The target is an ATP-cone domain-containing protein from the Microgenomates group.

Target sequence, possibly a single domain of the protein: MKLWYDIEAMELMIRKRNGNLEPYDAEKIVRVTTAAGLRPIDASELAEKVTRWIELQAKKNPQVTSIQIRDKVFKELEKVNKYASGLYAWYQNLKDKKYTARD

Starting nanobody, numbered sequentially along the chain: QVQLVESGGGLVQPGGSLRLSCVDSRSIAGYDLMNWYRQAPGKERELVAALASDGSTNYADSVKGRFTISRDNAKNTVYLQMRDLKPEDTAVYYCNLYDDSTGTLLPWGQGTQVTVSS

Computed backbone of the complex, before any changes:
Amino acid sequence: MKLWYDIEAMELMIRKRNGNLEPYDAEKIVRVTTAAGLRPIDASELAEKVTRWIELQAKKNPQVTSIQIRDKVFKELEKVNKYASGLYAWYQNLKDKKYTARD
Amino acid sequence: QVQLVESGGGLVQPGGSLRLSCVDSRSIAGYDLMNWYRQAPGKERELVAALASDGSTNYADSVKGRFTISRDNAKNTVYLQMRDLKPEDTAVYYCNLYDDSTGTLLPWGQGTQVTVSS
């Protein structure tokens, strides 16, 4: 008989630049860093490191932002692949310009 | 399964030109980022050129001014025009396409060999 549930399965929520909350999706990190040139296994390892970091941040401050994640991904990329980190930074800057466009 | 096909490589002398093609059997118009990479023997794969959907480009310093990335949506093709080729450009060249809105990354193709040799 089970009268209790493991509530530790709550999703990590990320605050986007527009203020909206979205569930954290580690697979987005895998895909974008693979597109930046990492081997899939290295992208997965990086995503795991970022996920563990996010979990620790969420214990301290429950409002983890997409910008904090972006900055963490960039720092981890710099450690393993300078070309991938450069492309990632360039692409993130293009997304920032998209947000600052008049629309 | 969608698969990218790179072509247009070959043997060329220093100072020569080649145009590489990357073809998707479906439309390329929906992708946010289109990239060319290269990998020489014993080296890491490196970015050569990137084209974003808004027309912005990014080039490796080693190819800036010599290579031009472009696309032709009617032909579902991304191009890499290479000019003033050098022995250091010898590598297998790969393309990929990335759709940021869905997080979709097309698998790398088998690549096309470029050899610059006297």

All structures and outcomes here were computed, and none was measured.

## Trial 1: N58→M

Predicted binding was stronger with N58→M in the binder's CDR2. Asparagine had rested against target W90, while methionine reached both W90 and L87, and its flexible, nonpolar chain probably suited that hydrophobic pair. Elsewhere, binder N35 and Y37 gained hydrogen bonds to the target backbone at A35 and A36, and binder D100 gained one to Y91, although binder L33 lost W90. This design became the template.

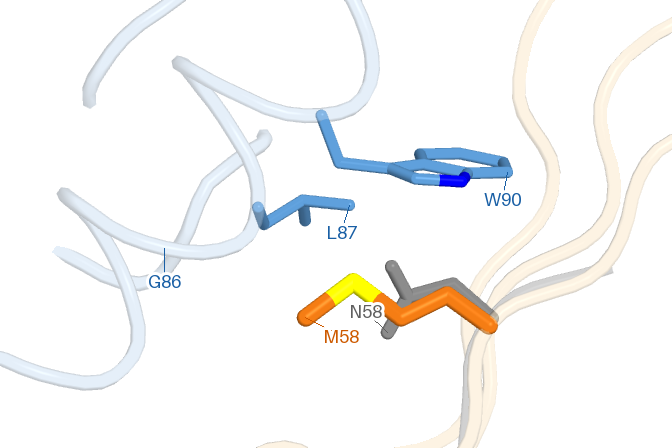
N58→M beside target G86, L87 and W90, with the old side chain gray, the new one orange and target residues blue. Only one of the repeated predictions is pictured each time, with dashes for its possible hydrogen bonds; the text follows the consensus of the predictions, so the two can differ.

## Trial 2: G103→S

G103→S in CDR3 left predicted binding essentially unchanged. Both residues hydrogen-bonded to target R31 through their backbone, which needs no particular side chain. The swap was not kept.

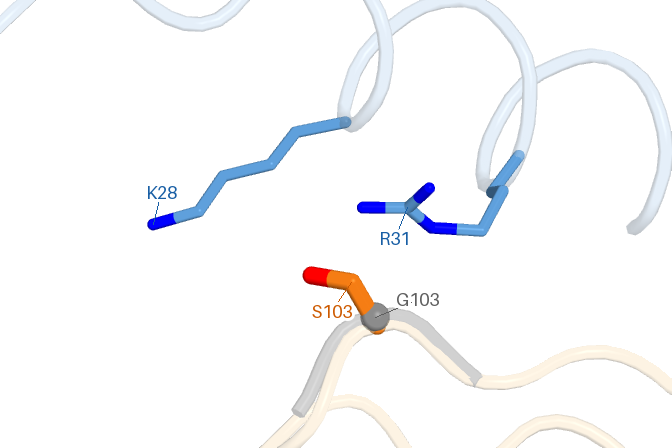
G103→S with target K28 and R31.

## Trial 3: L33→K

The calculation strongly disfavored L33→K in CDR1. Leucine had lain against target Y91, but with lysine the complex could not be modelled reliably, so there were no new contacts to interpret. Burying a charge against a largely nonpolar surface may have been the problem. The template stayed.

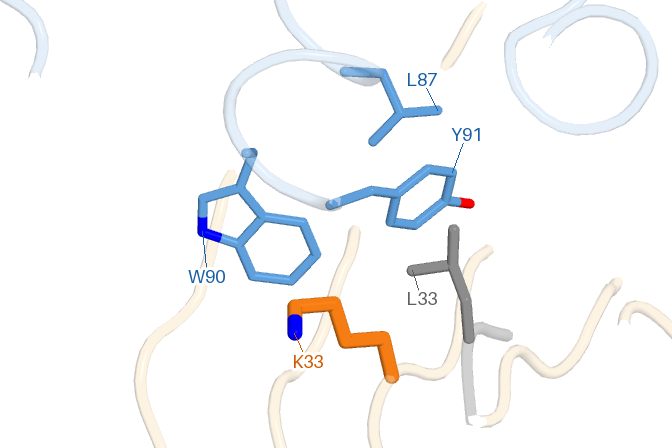
L33→K near target L87, W90 and Y91.

## Trial 4: D32→L

With D32→L in CDR1, predicted binding was weaker. Aspartate had only grazed target Y91, and leucine only grazed K98. Around it, binder L33 gained contact with W90, A52 with L94, and N35 a hydrogen bond to Y91. However, binder N35 and Y37 lost their bonds to the target backbone at A35 and A36, and Y37 no longer lay against A36. The cost may have come from this shift in seating, and the swap was dropped.

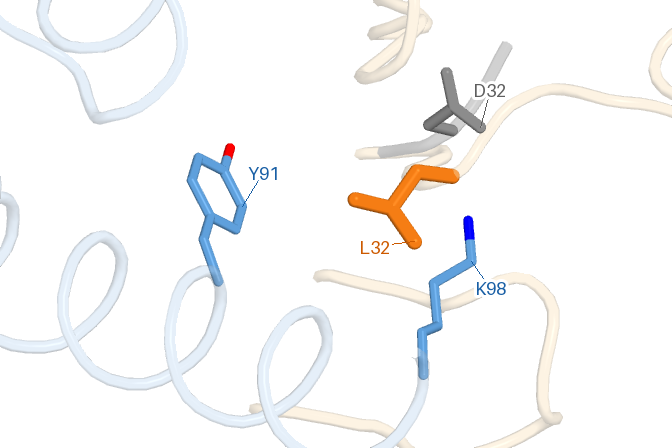
D32→L with target Y91 and K98.

## Trial 5: L33→W/G103→S

The pair L33→W/G103→S was favored by the calculation. Where leucine had met only target Y91, tryptophan spanned A35, A36, L87 and Y91, its broad ring apparently filling the space between two helices. S103 kept the backbone bond to target R31 and added contact with K28. Binder E46 lost contact with Y83, and D100 lost its hydrogen bond to Y91. Since G103→S alone had been neutral, tryptophan was the likelier source of the gain. Both swaps entered the template.

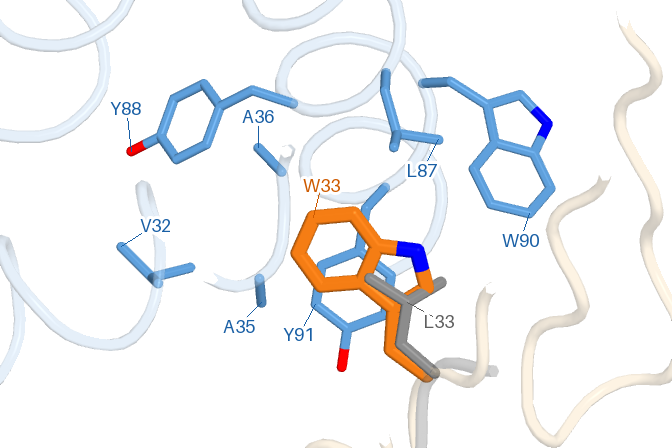
L33→W among target V32, A35, A36, L87, Y88, W90 and Y91.

## Trial 6: D32→N/N96→Y

Predicted binding was much weaker for D32→N/N96→Y, in CDR1 and CDR3. N32 sat more fully against target Y91 than aspartate had. At binder position 96, a hydrogen bond to the backbone of target A35 gave way to a ring lying against T34 and A35. Crowding by tyrosine or removal of the aspartate's charge could each have hurt, and the trial did not separate them. Neither swap was kept.

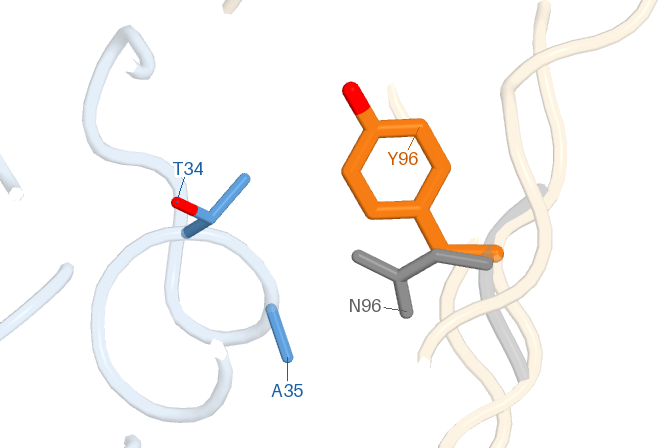
N96→Y beside target T34 and A35.

## Trial 7: A50→I

A50→I in CDR2 was heavily disfavored by the calculation. Alanine's methyl group had sat against target W90, and with isoleucine no dependable binding arrangement emerged. There was probably too little room by the target's ring for a larger, branched side chain. The template kept alanine.

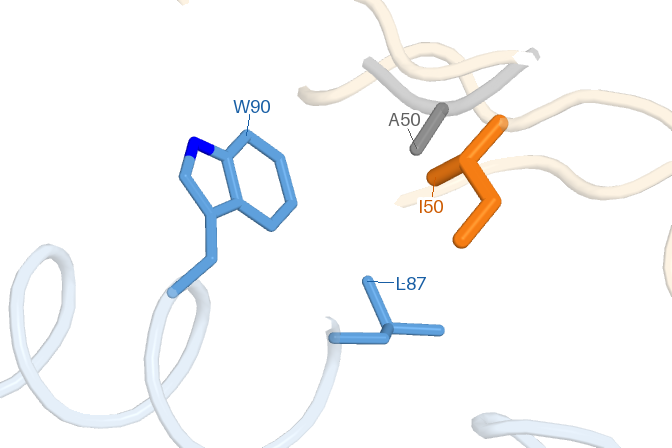
A50→I near target L87 and W90.

## Trial 8: A52→Y

Swapping A52→Y in CDR2 made predicted binding stronger. Alanine had reached only target W90, whereas tyrosine extended along the helix to Y91, L94, K95 and K98 as well. An aromatic ring can cover both hydrophobic residues and the hydrocarbon stems of lysines, which plausibly explained the gain. Binder D32 formed a salt bridge with target K98, and binder Y98 met Y91. D100 recovered its hydrogen bond to Y91 but gave up its salt bridge with K95. Y52 joined the template.

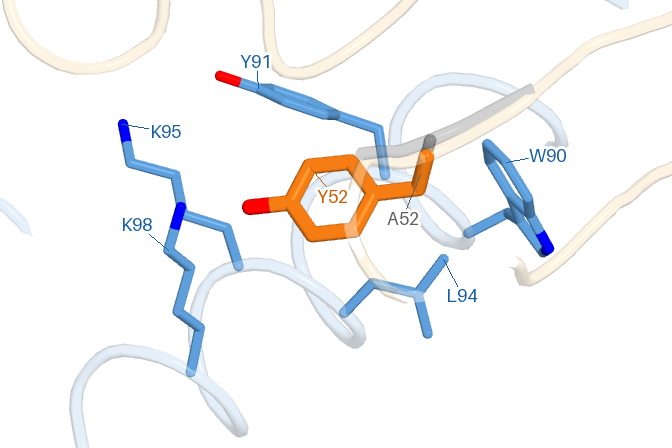
A52→Y along target W90, Y91, L94, K95 and K98.

## Trial 9: N96→K

N96→K weakened predicted binding. Asparagine's hydrogen bond to the backbone of target A35 disappeared, and lysine found no lasting partner. Binder Y37 also lost its bonds to the backbone of A36 and G37, and the salt bridge from D32 to target K98 broke, though that from D100 to K95 returned. A long, charged chain seemed to unsettle a region suited to a compact polar one. The swap was discarded.

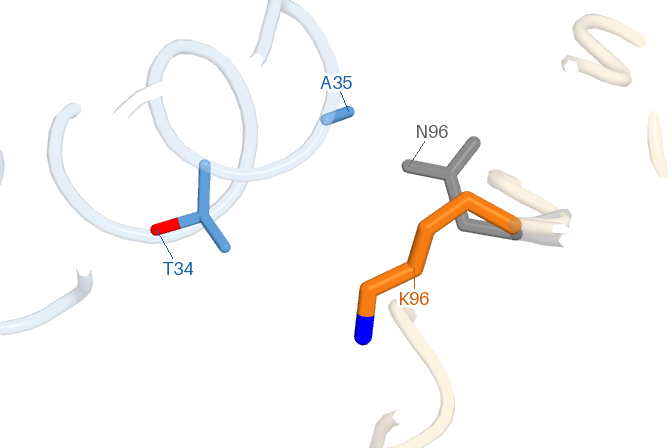
N96→K with target T34 and A35.

## Trial 10: S56→V

For S56→V in CDR2, predicted binding was far weaker. Serine had touched target L94, while valine touched W90 instead. That exchange alone did not explain so large a loss, though a nonpolar residue branched close to the backbone may have fitted the loop poorly. Serine stayed in the template.

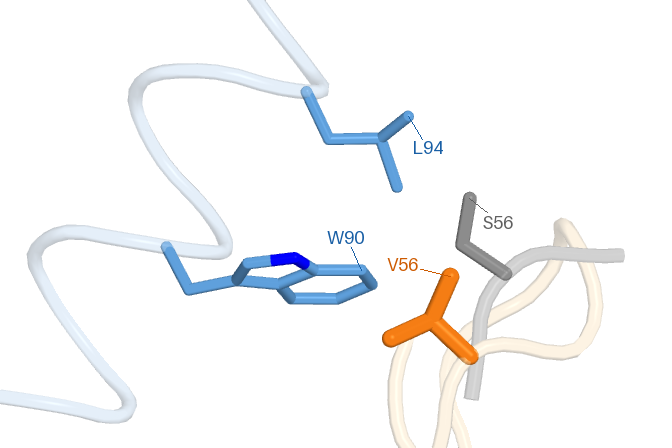
S56→V beside target W90 and L94.

## Trial 11: D54→S

The calculation was indifferent to D54→S in CDR2. Either residue merely brushed target L94, suggesting that this position lay at the rim and its charge mattered little. The template was unchanged.

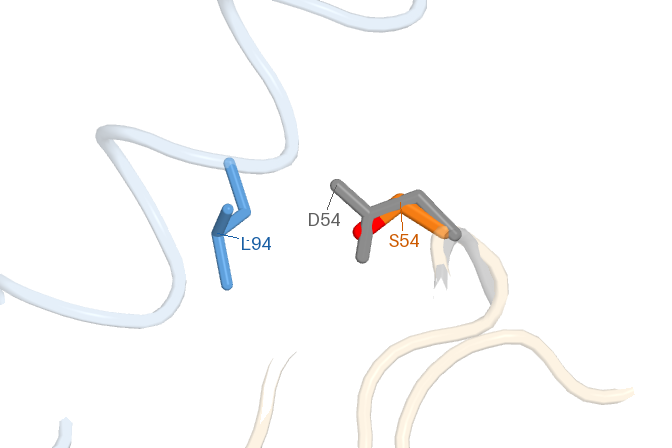
D54→S near target L94.

## Trial 12: W33→L

The reversal W33→L made predicted binding much weaker. Leucine kept target Y91 but gave up A35, A36 and L87, and the return of the salt bridge from binder D100 to K95 did not compensate. With S103 still present, this trial isolated the value of tryptophan, which remained in the template.

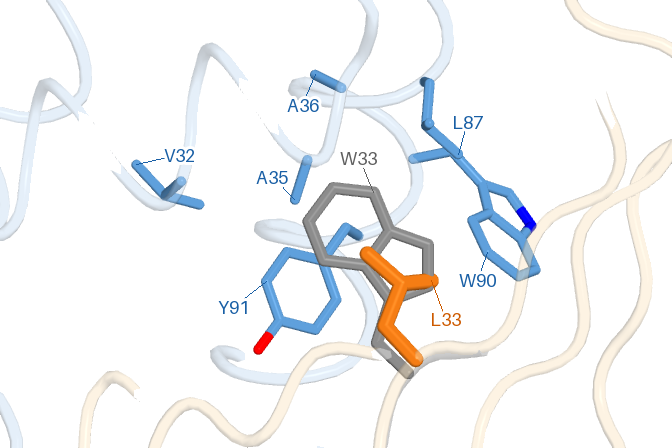
W33→L among target V32, A35, A36, L87, W90 and Y91.

## Trial 13: S56→D

Predicted binding held about level with S56→D. Aspartate lay against target L94 just as serine had. Set beside the valine result, this suggested that the position accepted small polar residues, charged or not. The swap was not carried forward.

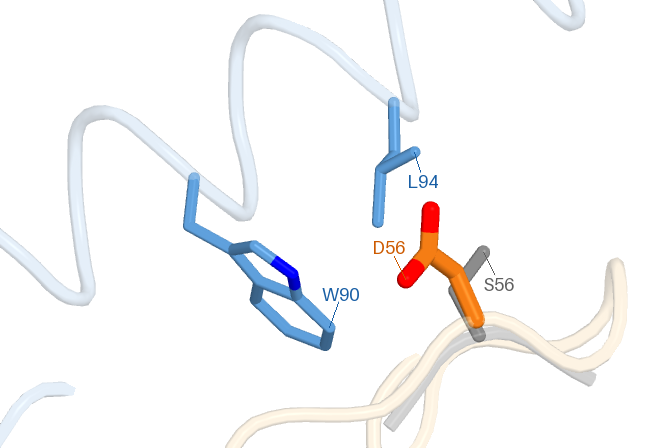
S56→D beside target W90 and L94.

## Trial 14: A50→I/Y52→F

A50→I/Y52→F was strongly disfavored by the calculation. The template's A50 had touched target W90 and its Y52 had covered the helix face from W90 to K98, but the variant could not be placed on the target with confidence. A50→I had done the same alone on an earlier template, so it was the likely cause, and the worth of the Y52 hydroxyl remained unknown. Both swaps were dropped.

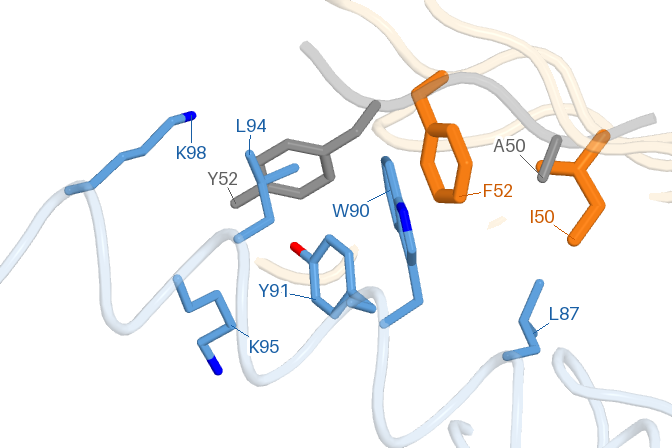
A50→I/Y52→F with target L87, W90, Y91, L94, K95 and K98.

## Trial 15: L105→T

L105→T in CDR3 made no appreciable difference to predicted binding. Leucine had lain across target R31, T34 and A35, while threonine only skimmed R31. Binder N96 also traded its hydrogen bond to the A35 backbone for simple contact. Neither the leucine's contacts nor that bond therefore seemed essential. The template kept leucine.

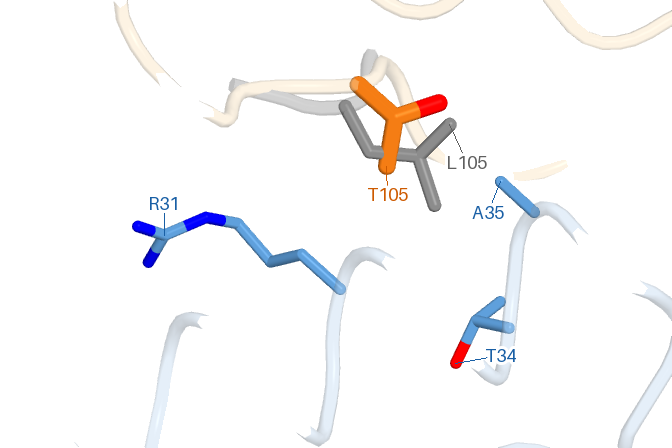
L105→T near target R31, T34 and A35.

## Trial 16: W33→L/Y98→F

Predicted binding fell sharply with W33→L/Y98→F. Position 33 again retained only target Y91, while F98 in CDR3 preserved tyrosine's contacts with R31, V32, A35 and Y91. Binder N96 gained close contact with A35, and D100 a salt bridge with K95. Losing tryptophan was enough to account for the outcome, leaving the effect of phenylalanine unresolved. The template stood.

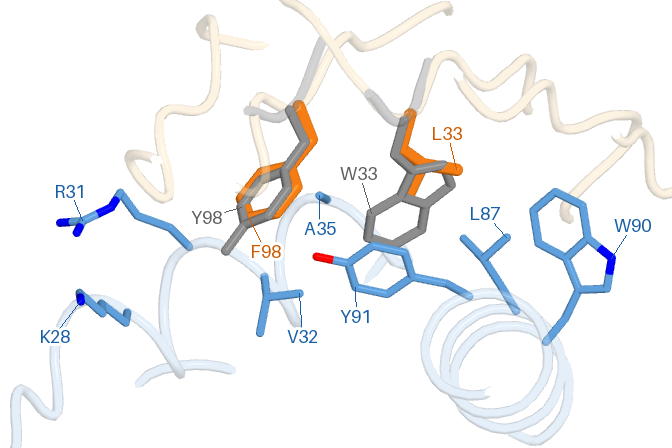
W33→L/Y98→F with target K28, R31, V32, A35, L87, W90 and Y91.

## Trial 17: W33→L/D100→S

The calculation also heavily disfavored W33→L/D100→S. Leucine made only glancing contact with target L87 and W90. S100 in CDR3 kept aspartate's hydrogen bond and contact with Y91 but no longer reached K95. Binder M58 gained G86, while D32 lost its salt bridge with K98 and binder Y98 lost Y91. Because W33→L was so costly alone, serine's share could not be judged. Neither swap was adopted.

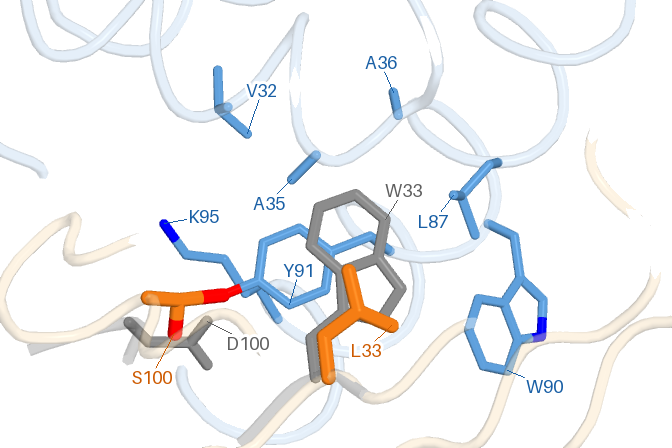
W33→L/D100→S with target V32, A35, A36, L87, W90, Y91 and K95.

## The resulting design

The best design was the template from trial 8, carrying L33→W/A52→Y/N58→M/G103→S. Its predicted binding was far stronger than that of the starting nanobody, and its interface was modelled with confidence.

Final sequence: QVQLVESGGGLVQPGGSLRLSCVDSRSIAGYDWMNWYRQAPGKERELVAALYSDGSTMYADSVKGRFTISRDNAKNTVYLQMRDLKPEDTAVYYCNLYDDSTSTLLPWGQGTQVTVSS

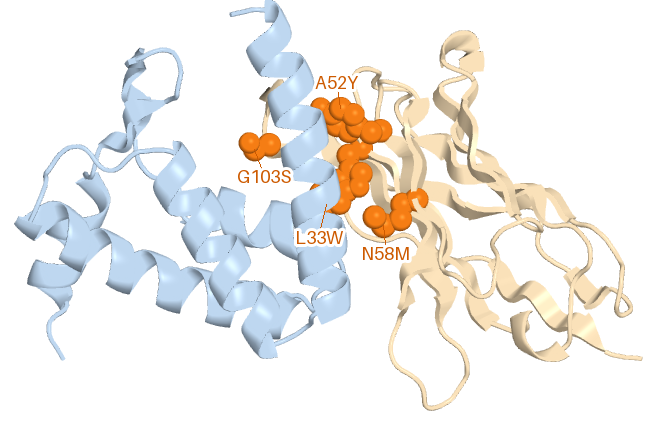
The final complex, with the target pale blue, the binder pale orange and side chains that differ from the start as orange spheres.

## What the predictions favored

The predictions favored broad coverage of the target's hydrophobic surface around A35, A36, L87, W90, Y91 and L94. Binder position 33 did best with tryptophan bridging the helices, position 52 with tyrosine along the stretch from W90 to K98, and position 58 with methionine against L87 and W90. Binder Y98 covered R31, V32, A35 and Y91, though it was never varied alone.

Polar residues accompanied this core: binder N35, Y37 and N96 bonded to the target backbone from A35 to G37, and D32 paired with K98. The salt bridge from D100 to K95 was a poor guide, since it vanished in a favored design and returned in disfavored ones. Binder positions 54, 103 and 105 tolerated the small polar swaps tried.

The calculation argued against leucine or lysine at binder position 33, leucine at 32, isoleucine at 50, valine at 56 and lysine at 96. It favored keeping alanine at 50 against target W90, a small polar residue at 56 and a compact one at 96, with aromatic bulk at 33 and 52, where the target appeared to have room for it.